Student: The target is a nickel transport protein from Alphaproteobacteria: MTIRLTAVAVALLAAGAAHAHEPRKGPNGGTLVDAGAHHVELVASGTDVKVFVSDASDAPVAPDGFKGTAVVLVGGKPTRVTLAPAGGFLSGTLAAPTEGPVKGAVQLTGPDGKTSQAKFD

The starting antibody Fv, with heavy (HC) and light (LC) chains each numbered sequentially, is: VH: QVQLQQSGPRLVRPSQTLSLTCAISGDSVSNNKYYWNWIRQSPSRGLEWLGYTFYLSRWENDYAVSVKSRITVNPDTSRNQFTLQLNSVTPEDTALYYCARFYYPRSFDYWGQGTLVTVSS VL: QSALTQPASVSGSPGQSITISCTGTSSDVGRGYGVSWYQQHPDKAPKVLLYYVSKRPSGVSSRFSGSKSGNTASLTISGLQAEDQADYHCSSNDGVEPGVFGGGTKLTVL

In silico complex, binder last:
């Protein structure tokens, strides 16, 4: 296992702390987290994973042209989900329903080709 | 080109059920990018959103609190249409009824031609 | 009762600019989900003019522009023409319902 997670996690924490944007409740019932030029909200309910994207002013951003993946903890096990545009969000389906609070990470590549990450502790 | 074509009766008696149909061409009612809505308009209330149907992994519905106990919006994939059923109507339900496609979170981008429904004895 | 307040009517002469206001709260107008505007001619369905406060869909004239200050969104129509005589509706969503509408504004071109 080439886990550079410790180094990546430290870099992500430093970047988040440097910009002073605290995680906050999003408009869709999840937590809103900084991800580069965007804010990202991860919502999981049953087998549905929804990722909402907004800009730095919290204006909604259409999901068209985004690609992404989420890794969501389901029963403590990391589960990878491919995300595709749907009804105003990026959507993916889990093989089994989620339990408890949603933890994980989202990686998005925007229409401009730039990739960003959001971590949900 | 997307078009929404409405049909249904224009006169309904009090206590009966109002039923309207919205046929879709140029798109699919199961397209998971769009929400399929009913909106009504009267001089006293202006435009009033009533409810939608939306397909993701299953059909999802949401309805305005004011009509939630009386309304059903149903998709029909075989005919590529969706219907409004509003039970137990009163004269207060007299209005011009529209179906509309919503591109969340942007706008209602396509509308049917409207159906003026009168509820009267 | 709409959560969004619009003037009941406005009027202007051809060639003038007019502005229609839409006032709500920080949760429907003031925050980042934006406001959309619809034009409705008599006996016609509404047609979207603007979304996200100021974005124009393809095919909408640049005479229509939008702005926001605090909890008030504004639609401005420049170079007023007779064909602009219509009803104008603002709308926002609060993240739960897709359509919270204003009461509408009747524009008369004199």
């Amino acid at each position: 296992m080439t886990i550079r997670l410790t180094a990546v996690a430290v870099a992500l924490l430093a970047a988040g702390a440097a910009h002073a944007h605290e995680p906050r409740k999003g408009p869709n019932g999840g937590t809103l987290v900084d991800a580069g030029a965007h804010h990202v909200e991860l919502v999981a309910s049953g087998t549905d994973v929804k990722v909402f994207v907004s800009d730095a002013s919290d204006a909604p951003v259409a999901p068209d042209g985004f690609k992404g993946t989420a890794v969501v903890l389901v029963g403590g096990k990391p589960t990878r989900v491919t995300l595709a545009p749907a009804g105003g969000f990026l959507s993916g389906t889990l093989a089994a329903p989620t339990e408890g609070p949603v933890k994980g990470a989202v990686q998005l590549t925007g229409p401009d080709g730039k990739t960003s990450q959001a971590k949900f502790d | 080109q997307v078009q929404l074509q409405q049909s249904g009766p224009r006169l309904v008696r009090p206590s009966q059920t109002l039923s309207l149909t919205c046929a879709i061409s140029g798109d699919s009612v199961s397209n998971n990018k769009y929400y399929w809505n009913w909106i009504r308009q009267s001089p006293s209330r202006g435009l009033e959103w009533l409810g939608y149907t939306f397909y993701l992994s299953r059909w999802e519905n949401d309805y305005a609190v004011s009509v939630k106990s009386r309304i059903t919006v149903n998709p029909d994939t075989s005919r590529n249409q969706f219907t409004l059923q509003l039970n137990s109507v009163t004269p207060e339900d007299t209005a011009l009824y529209y179906c509309a496609r919503f591109y969340y979170p942007r706008s209602f981008d396509y509308w049917g031609q409207g159906t003026l429904v009168t509820v009267s004895s | 009762q709409s959560a969004l307040t619009q003037p009941a009517s406005v009027s202007g002469s051809p060639g003038q600019s007019i502005t229609i206001s839409c006032t709500g709260t920080s949760s429907d107008v003031g925050r980042g989900y934006g406001v959309s505007w619809y034009q409705q001619h008599p006996d016609k369905a509404p047609k979207v003019l603007l979304y996200y406060v100021s974005k124009r869909p393809s095919g909408v004239s640049s005479r229509f522009s939008g702005s926001k200050s605090g909890n008030t969104a504004s639609l401005t129509i420049s170079g007023l023409q007779a064909e602009d005589q219509a009803d104008y509706h603002c709308s926002s969503n609060d993240g739960v319902e897709p359509g919270v509408f204003g009461g509408g504004t009747k524009l008369t071109v004199l």

Tutor: Every structure and binding outcome here is computed, not measured.

Student: The first round puts histidine in place of HC Tyr104, which rests on target Gly87 and Gly88, and glutamate in place of HC Arg106, which grazes Ala62. Is the pair predicted to be worth keeping?

Tutor: No, predicted binding declines sharply, and no reliable pose emerges. Histidine may pack less well, or glutamate may be repelled by target Asp64, but the effects cannot be separated.

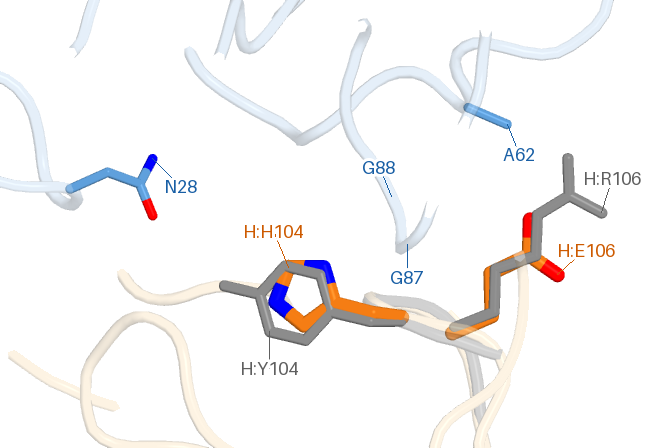
Histidine and glutamate in place of HC Tyr104 and Arg106, with old side chains gray, new ones orange, and target Ala62, Gly87 and Gly88 blue. These views use one predicted model apiece and draw its polar contacts as dashes; the discussion ignores those that don't recur across predictions.

Student: Take threonine in place of HC Asn32, which touches target Ala86 and shares a backbone hydrogen bond with Gly87, plus serine in place of LC Gly32, which brushes Ala59 and Pro60. Does this variant lose predicted affinity?

Tutor: Yes, a great deal, and its placement becomes uncertain. Threonine's branch or serine's added side chain might crowd a close approach.

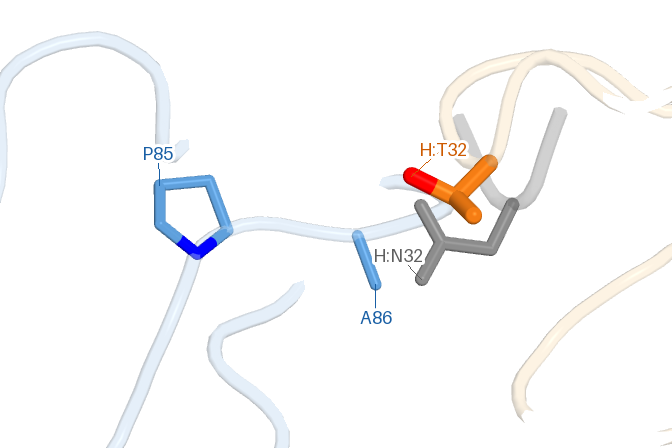
Threonine in place of HC Asn32, beside target Pro85 and Ala86.

Student: LC Tyr33 lies against target Pro60. Would arginine in its place disrupt modelled binding?

Tutor: No, it enhances predicted binding and becomes the baseline. The antibody shifts, with arginine hydrogen-bonding to target Ser57 and touching Ala59. A long, positive side chain plausibly suits this stretch, which includes Asp55 and Asp58.

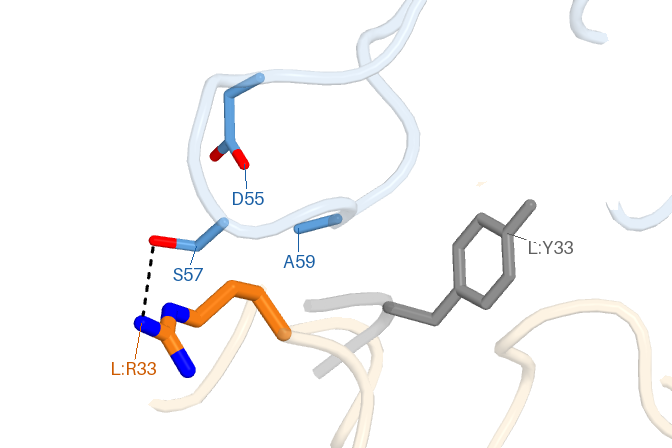
Arginine in place of LC Tyr33 near target Asp55, Ser57 and Ala59, with the old binder overlaid on the new pose.

Student: LC Tyr52 now rests on target Pro60 and hydrogen-bonds to the backbone there and at Ala62. Would aspartate in its place be worth adopting?

Tutor: No, computed binding falls steeply, leaving no dependable pose. Aspartate is probably too short to reach that backbone and cannot donate a hydrogen bond as tyrosine does.

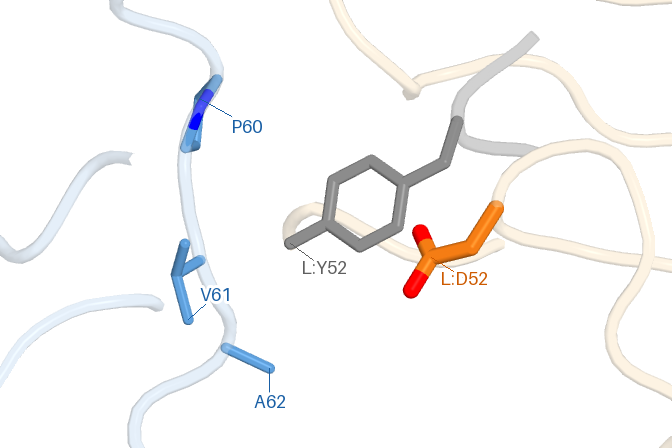
Aspartate in place of LC Tyr52, beside target Pro60, Val61 and Ala62.

Student: HC Tyr35 covers target Gly87 and hydrogen-bonds to its backbone. Does lysine in its place cost predicted affinity?

Tutor: Yes, heavily, and the complex becomes ill-defined. Glycine exposes its backbone, which likely suits a flat ring better than a flexible, charged chain.

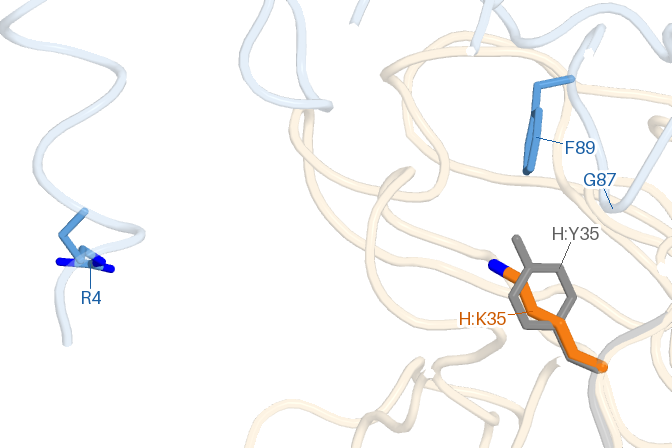
Lysine in place of HC Tyr35, near target Gly87 and Phe89.

Student: HC Tyr103 hydrogen-bonds to target Asp64. Would arginine in its place disrupt computed binding?

Tutor: Yes, predicted binding weakens. Arginine forms a salt bridge with Asp64, but the pose moves and HC Lys33 loses its own bridge to that residue. The new charge pair seems merely to displace an existing one.

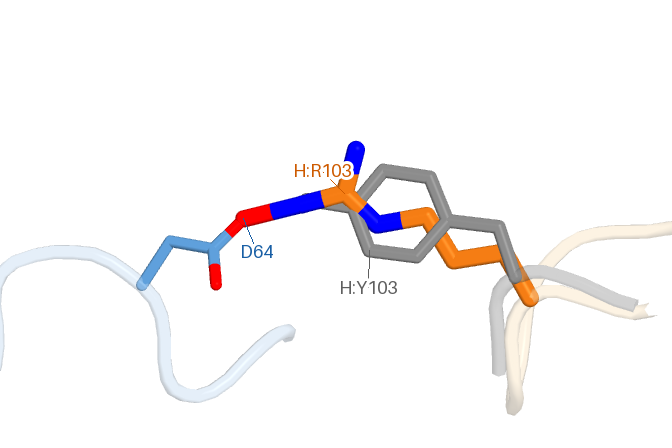
Arginine in place of HC Tyr103, beside target Asp64.

Student: Consider phenylalanine in place of HC Tyr104, now against target Pro60 and Gly88, with isoleucine in place of LC Gly34, which has no lasting contact. Are they worth keeping?

Tutor: Yes, predicted binding improves, and both join the baseline. In an adjusted pose, phenylalanine retains Gly88 while isoleucine meets Ala59 and Pro60. LC Arg31 gains contacts with target Ala56 and Ser57, though HC Lys33 loses its Asp64 bridge. Added nonpolar packing may explain the gain, but neither replacement can take sole credit.

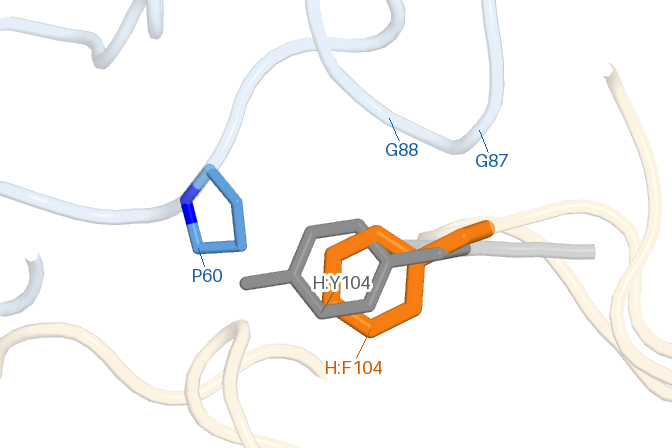
Phenylalanine in place of HC Tyr104, with target Pro60, Gly87 and Gly88.

Student: Next is glutamine in place of HC Leu56, which touches target Asp48 and Phe89, and leucine in place of LC Ile34, which touches Ala59 and Pro60. Is predicted affinity lost?

Tutor: Yes, by a wide margin, with no trustworthy arrangement. Polar glutamine may suit Phe89 poorly, or leucine's different branching may fit badly against Pro60.

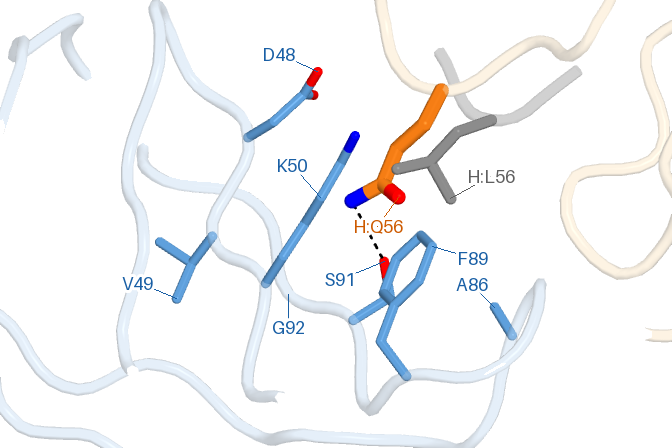
Glutamine in place of HC Leu56, near target Asp48, Lys50 and Phe89.

Student: What about tyrosine in place of that same LC Ile34, plus leucine in place of LC Tyr52, which hydrogen-bonds to target Ala62's backbone? Would they disrupt modelled binding?

Tutor: Yes, predicted binding suffers badly. The new tyrosine keeps the Ala59 and Pro60 packing and bonds to Pro60's backbone, but leucine finds no stable partner. The pose shifts, and LC Arg31 lets go of target Ala56 and Ser57. The added bond apparently cannot repay those losses.

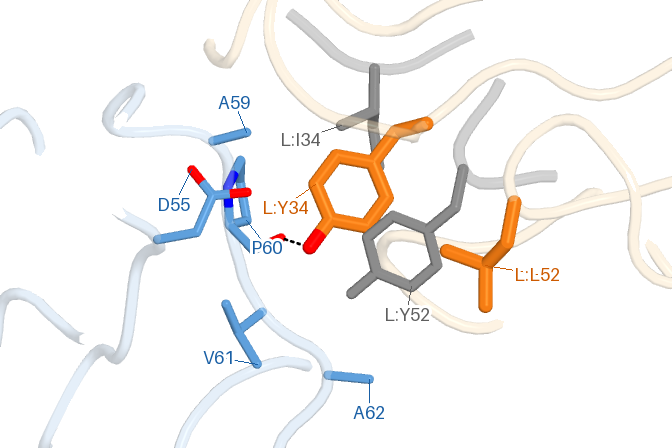
Tyrosine and leucine in place of LC Ile34 and Tyr52, with target Ala59, Pro60 and Ala62.

Student: HC Pro105 nestles against target Pro60, Val61 and Ala62. Would tyrosine in its place be worth adopting?

Tutor: No, expected binding drops greatly, and no pose is convincing. Proline probably shapes the loop and fits where a bulky ring cannot.

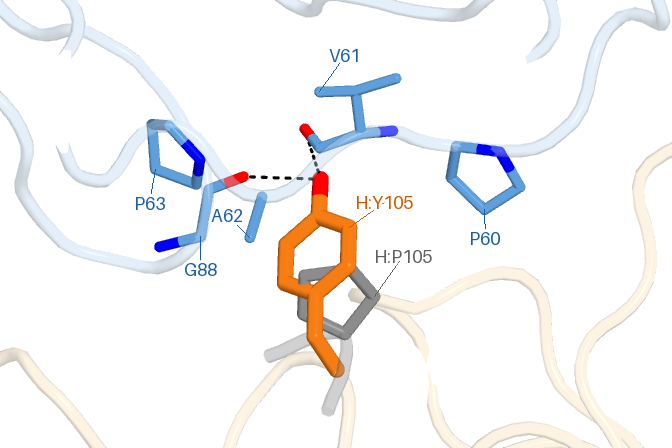
Tyrosine in place of HC Pro105, beside target Pro60, Val61 and Ala62.

Student: This round puts leucine in place of HC Phe54, which lies on target Gly87 and Phe89, and tyrosine in place of LC Arg31. That arginine bonds to target Ala56's backbone, touches Ser57 and salt-bridges Asp58, although it sits near positive Arg24. Does predicted affinity fall?

Tutor: Yes, steeply, and the contacts become unreliable. Losing the aromatic packing, the salt bridge or both could be responsible.

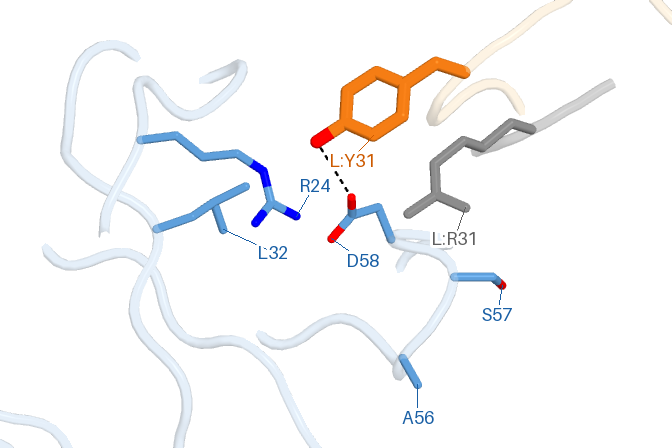
Tyrosine in place of LC Arg31, near target Arg24, Ala56, Ser57 and Asp58.

Student: Would modelled binding be disrupted by alanine in place of LC Arg31, with those same contacts, and asparagine in place of LC Tyr52, the partner of target Ala62's backbone?

Tutor: Yes, it is predicted to weaken. Alanine only skims target Ser57, asparagine holds no contact, and LC Gly32 loses a backbone bond to Ser57. Both replacements look too short to do their predecessors' work.

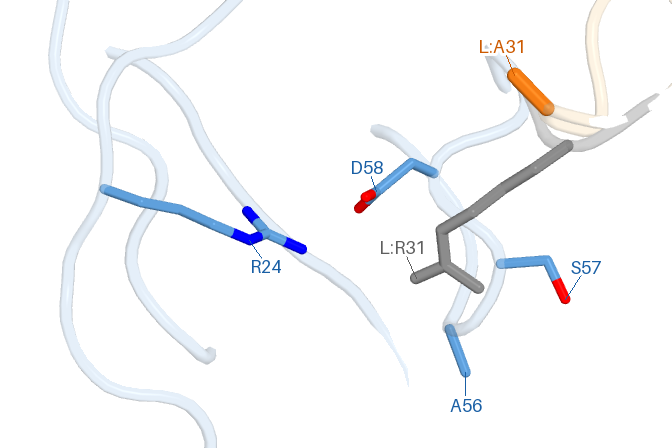
Alanine in place of LC Arg31, near target Arg24, Ala56, Ser57 and Asp58.

Student: Neither HC Ser107 nor LC Glu97 consistently touches the target. Would glycine and arginine in their respective places be worth keeping?

Tutor: Yes, computed binding improves, making this the baseline. Neither new residue holds a target contact. Elsewhere, HC Lys33 gains target Ala86, HC Phe104 takes over Pro60 from HC Pro105, and HC Arg106 loses a salt bridge to Asp64. These contacts do not clearly explain the gain; loop flexibility or overall charge may contribute.

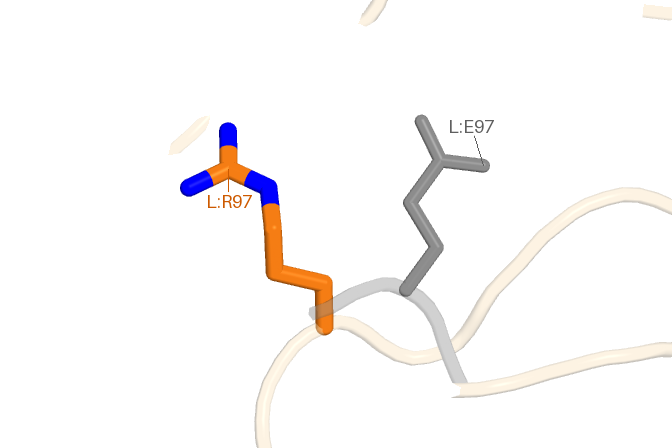
Arginine in place of LC Glu97, with no target residue close enough to show.

Student: Take tryptophan in place of HC Leu56, now among target Asp48, Lys50, Phe89 and Ser91, and aspartate in place of LC Gly32, which skims Ser57 through Pro60. Does this variant lose predicted affinity?

Tutor: Yes, a large amount. Tryptophan keeps those neighbours except Ser91, and aspartate only grazes Pro60. HC Arg58 trades its bond to target Ser45 for an Asp48 salt bridge. The cause is unclear, but may be tryptophan's bulk or a negative charge near target Asp58.

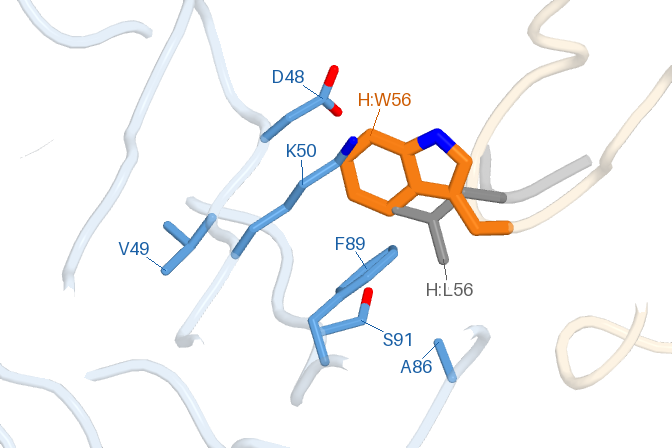
Tryptophan in place of HC Leu56, with target Asp48, Lys50, Phe89 and Ser91.

Student: Consider asparagine in place of HC Arg58, which hydrogen-bonds to target Ser45, and isoleucine in place of LC Gly95, which brushes Pro60, Gly87 and Gly88. Would they disrupt modelled binding?

Tutor: No, predicted binding looks about the same, so the baseline stays. Asparagine loses touch with the target, while isoleucine settles against Phe52, Pro60 and Gly88. A loss and a gain may cancel, or neither may matter much.

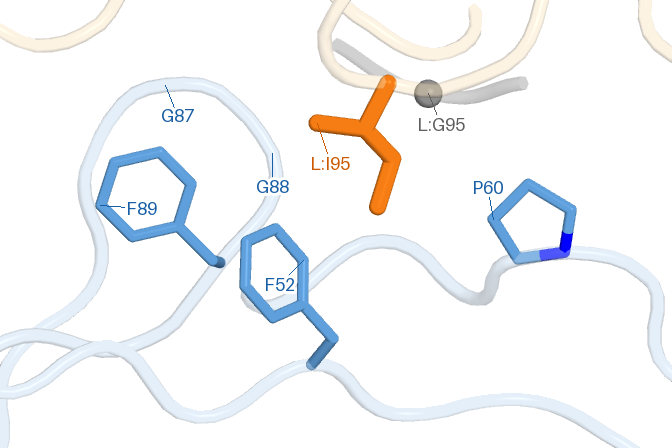
Isoleucine in place of LC Gly95, near target Phe52, Pro60 and Gly88.

Student: Which design comes out best overall?

Tutor: The one carrying HC Phe104 and Gly107 with LC Arg33, Ile34 and Arg97. It has a confidently modelled interface and is predicted to bind far better than the start: VH: QVQLQQSGPRLVRPSQTLSLTCAISGDSVSNNKYYWNWIRQSPSRGLEWLGYTFYLSRWENDYAVSVKSRITVNPDTSRNQFTLQLNSVTPEDTALYYCARFYFPRGFDYWGQGTLVTVSS VL: QSALTQPASVSGSPGQSITISCTGTSSDVGRGRIVSWYQQHPDKAPKVLLYYVSKRPSGVSSRFSGSKSGNTASLTISGLQAEDQADYHCSSNDGVRPGVFGGGTKLTVL

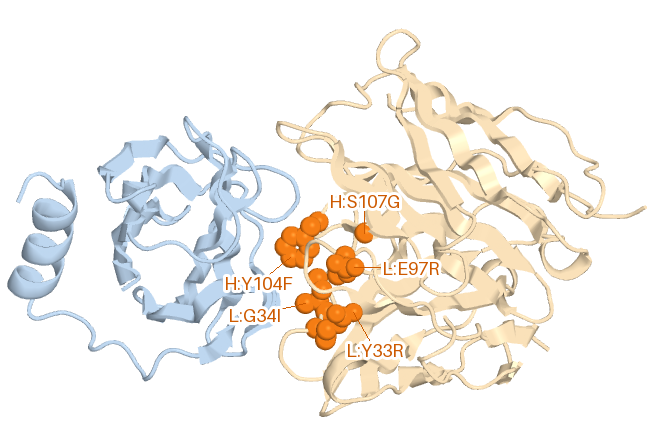
The final complex, with the target pale blue, the binder pale orange and side chains differing from the start as orange spheres.

Student: What does this target want from a binder?

Tutor: The predictions favor aromatic rings over target Gly87 to Phe89, supplied by HC Tyr35, Phe54 and Phe104, with moderately sized HC Leu56 beside Phe89. Along target Pro60 to Ala62, they favor compact nonpolar residues, HC Pro105 and LC Ile34, and a hydrogen-bond donor with the reach of LC Tyr52. At the acidic edges, they favor LC Arg31 against Asp58 and neutral HC Tyr103 against Asp64. LC Arg33 and the pairing of HC Gly107 with LC Arg97 are favored too, though none is a main contact in the final model.

They disfavor charged replacements for HC Tyr35, HC Tyr103 or LC Tyr52, and bulk at HC Pro105. Enlarging LC Gly32 or changing HC Leu56 also looks risky, though that evidence comes only from paired replacements.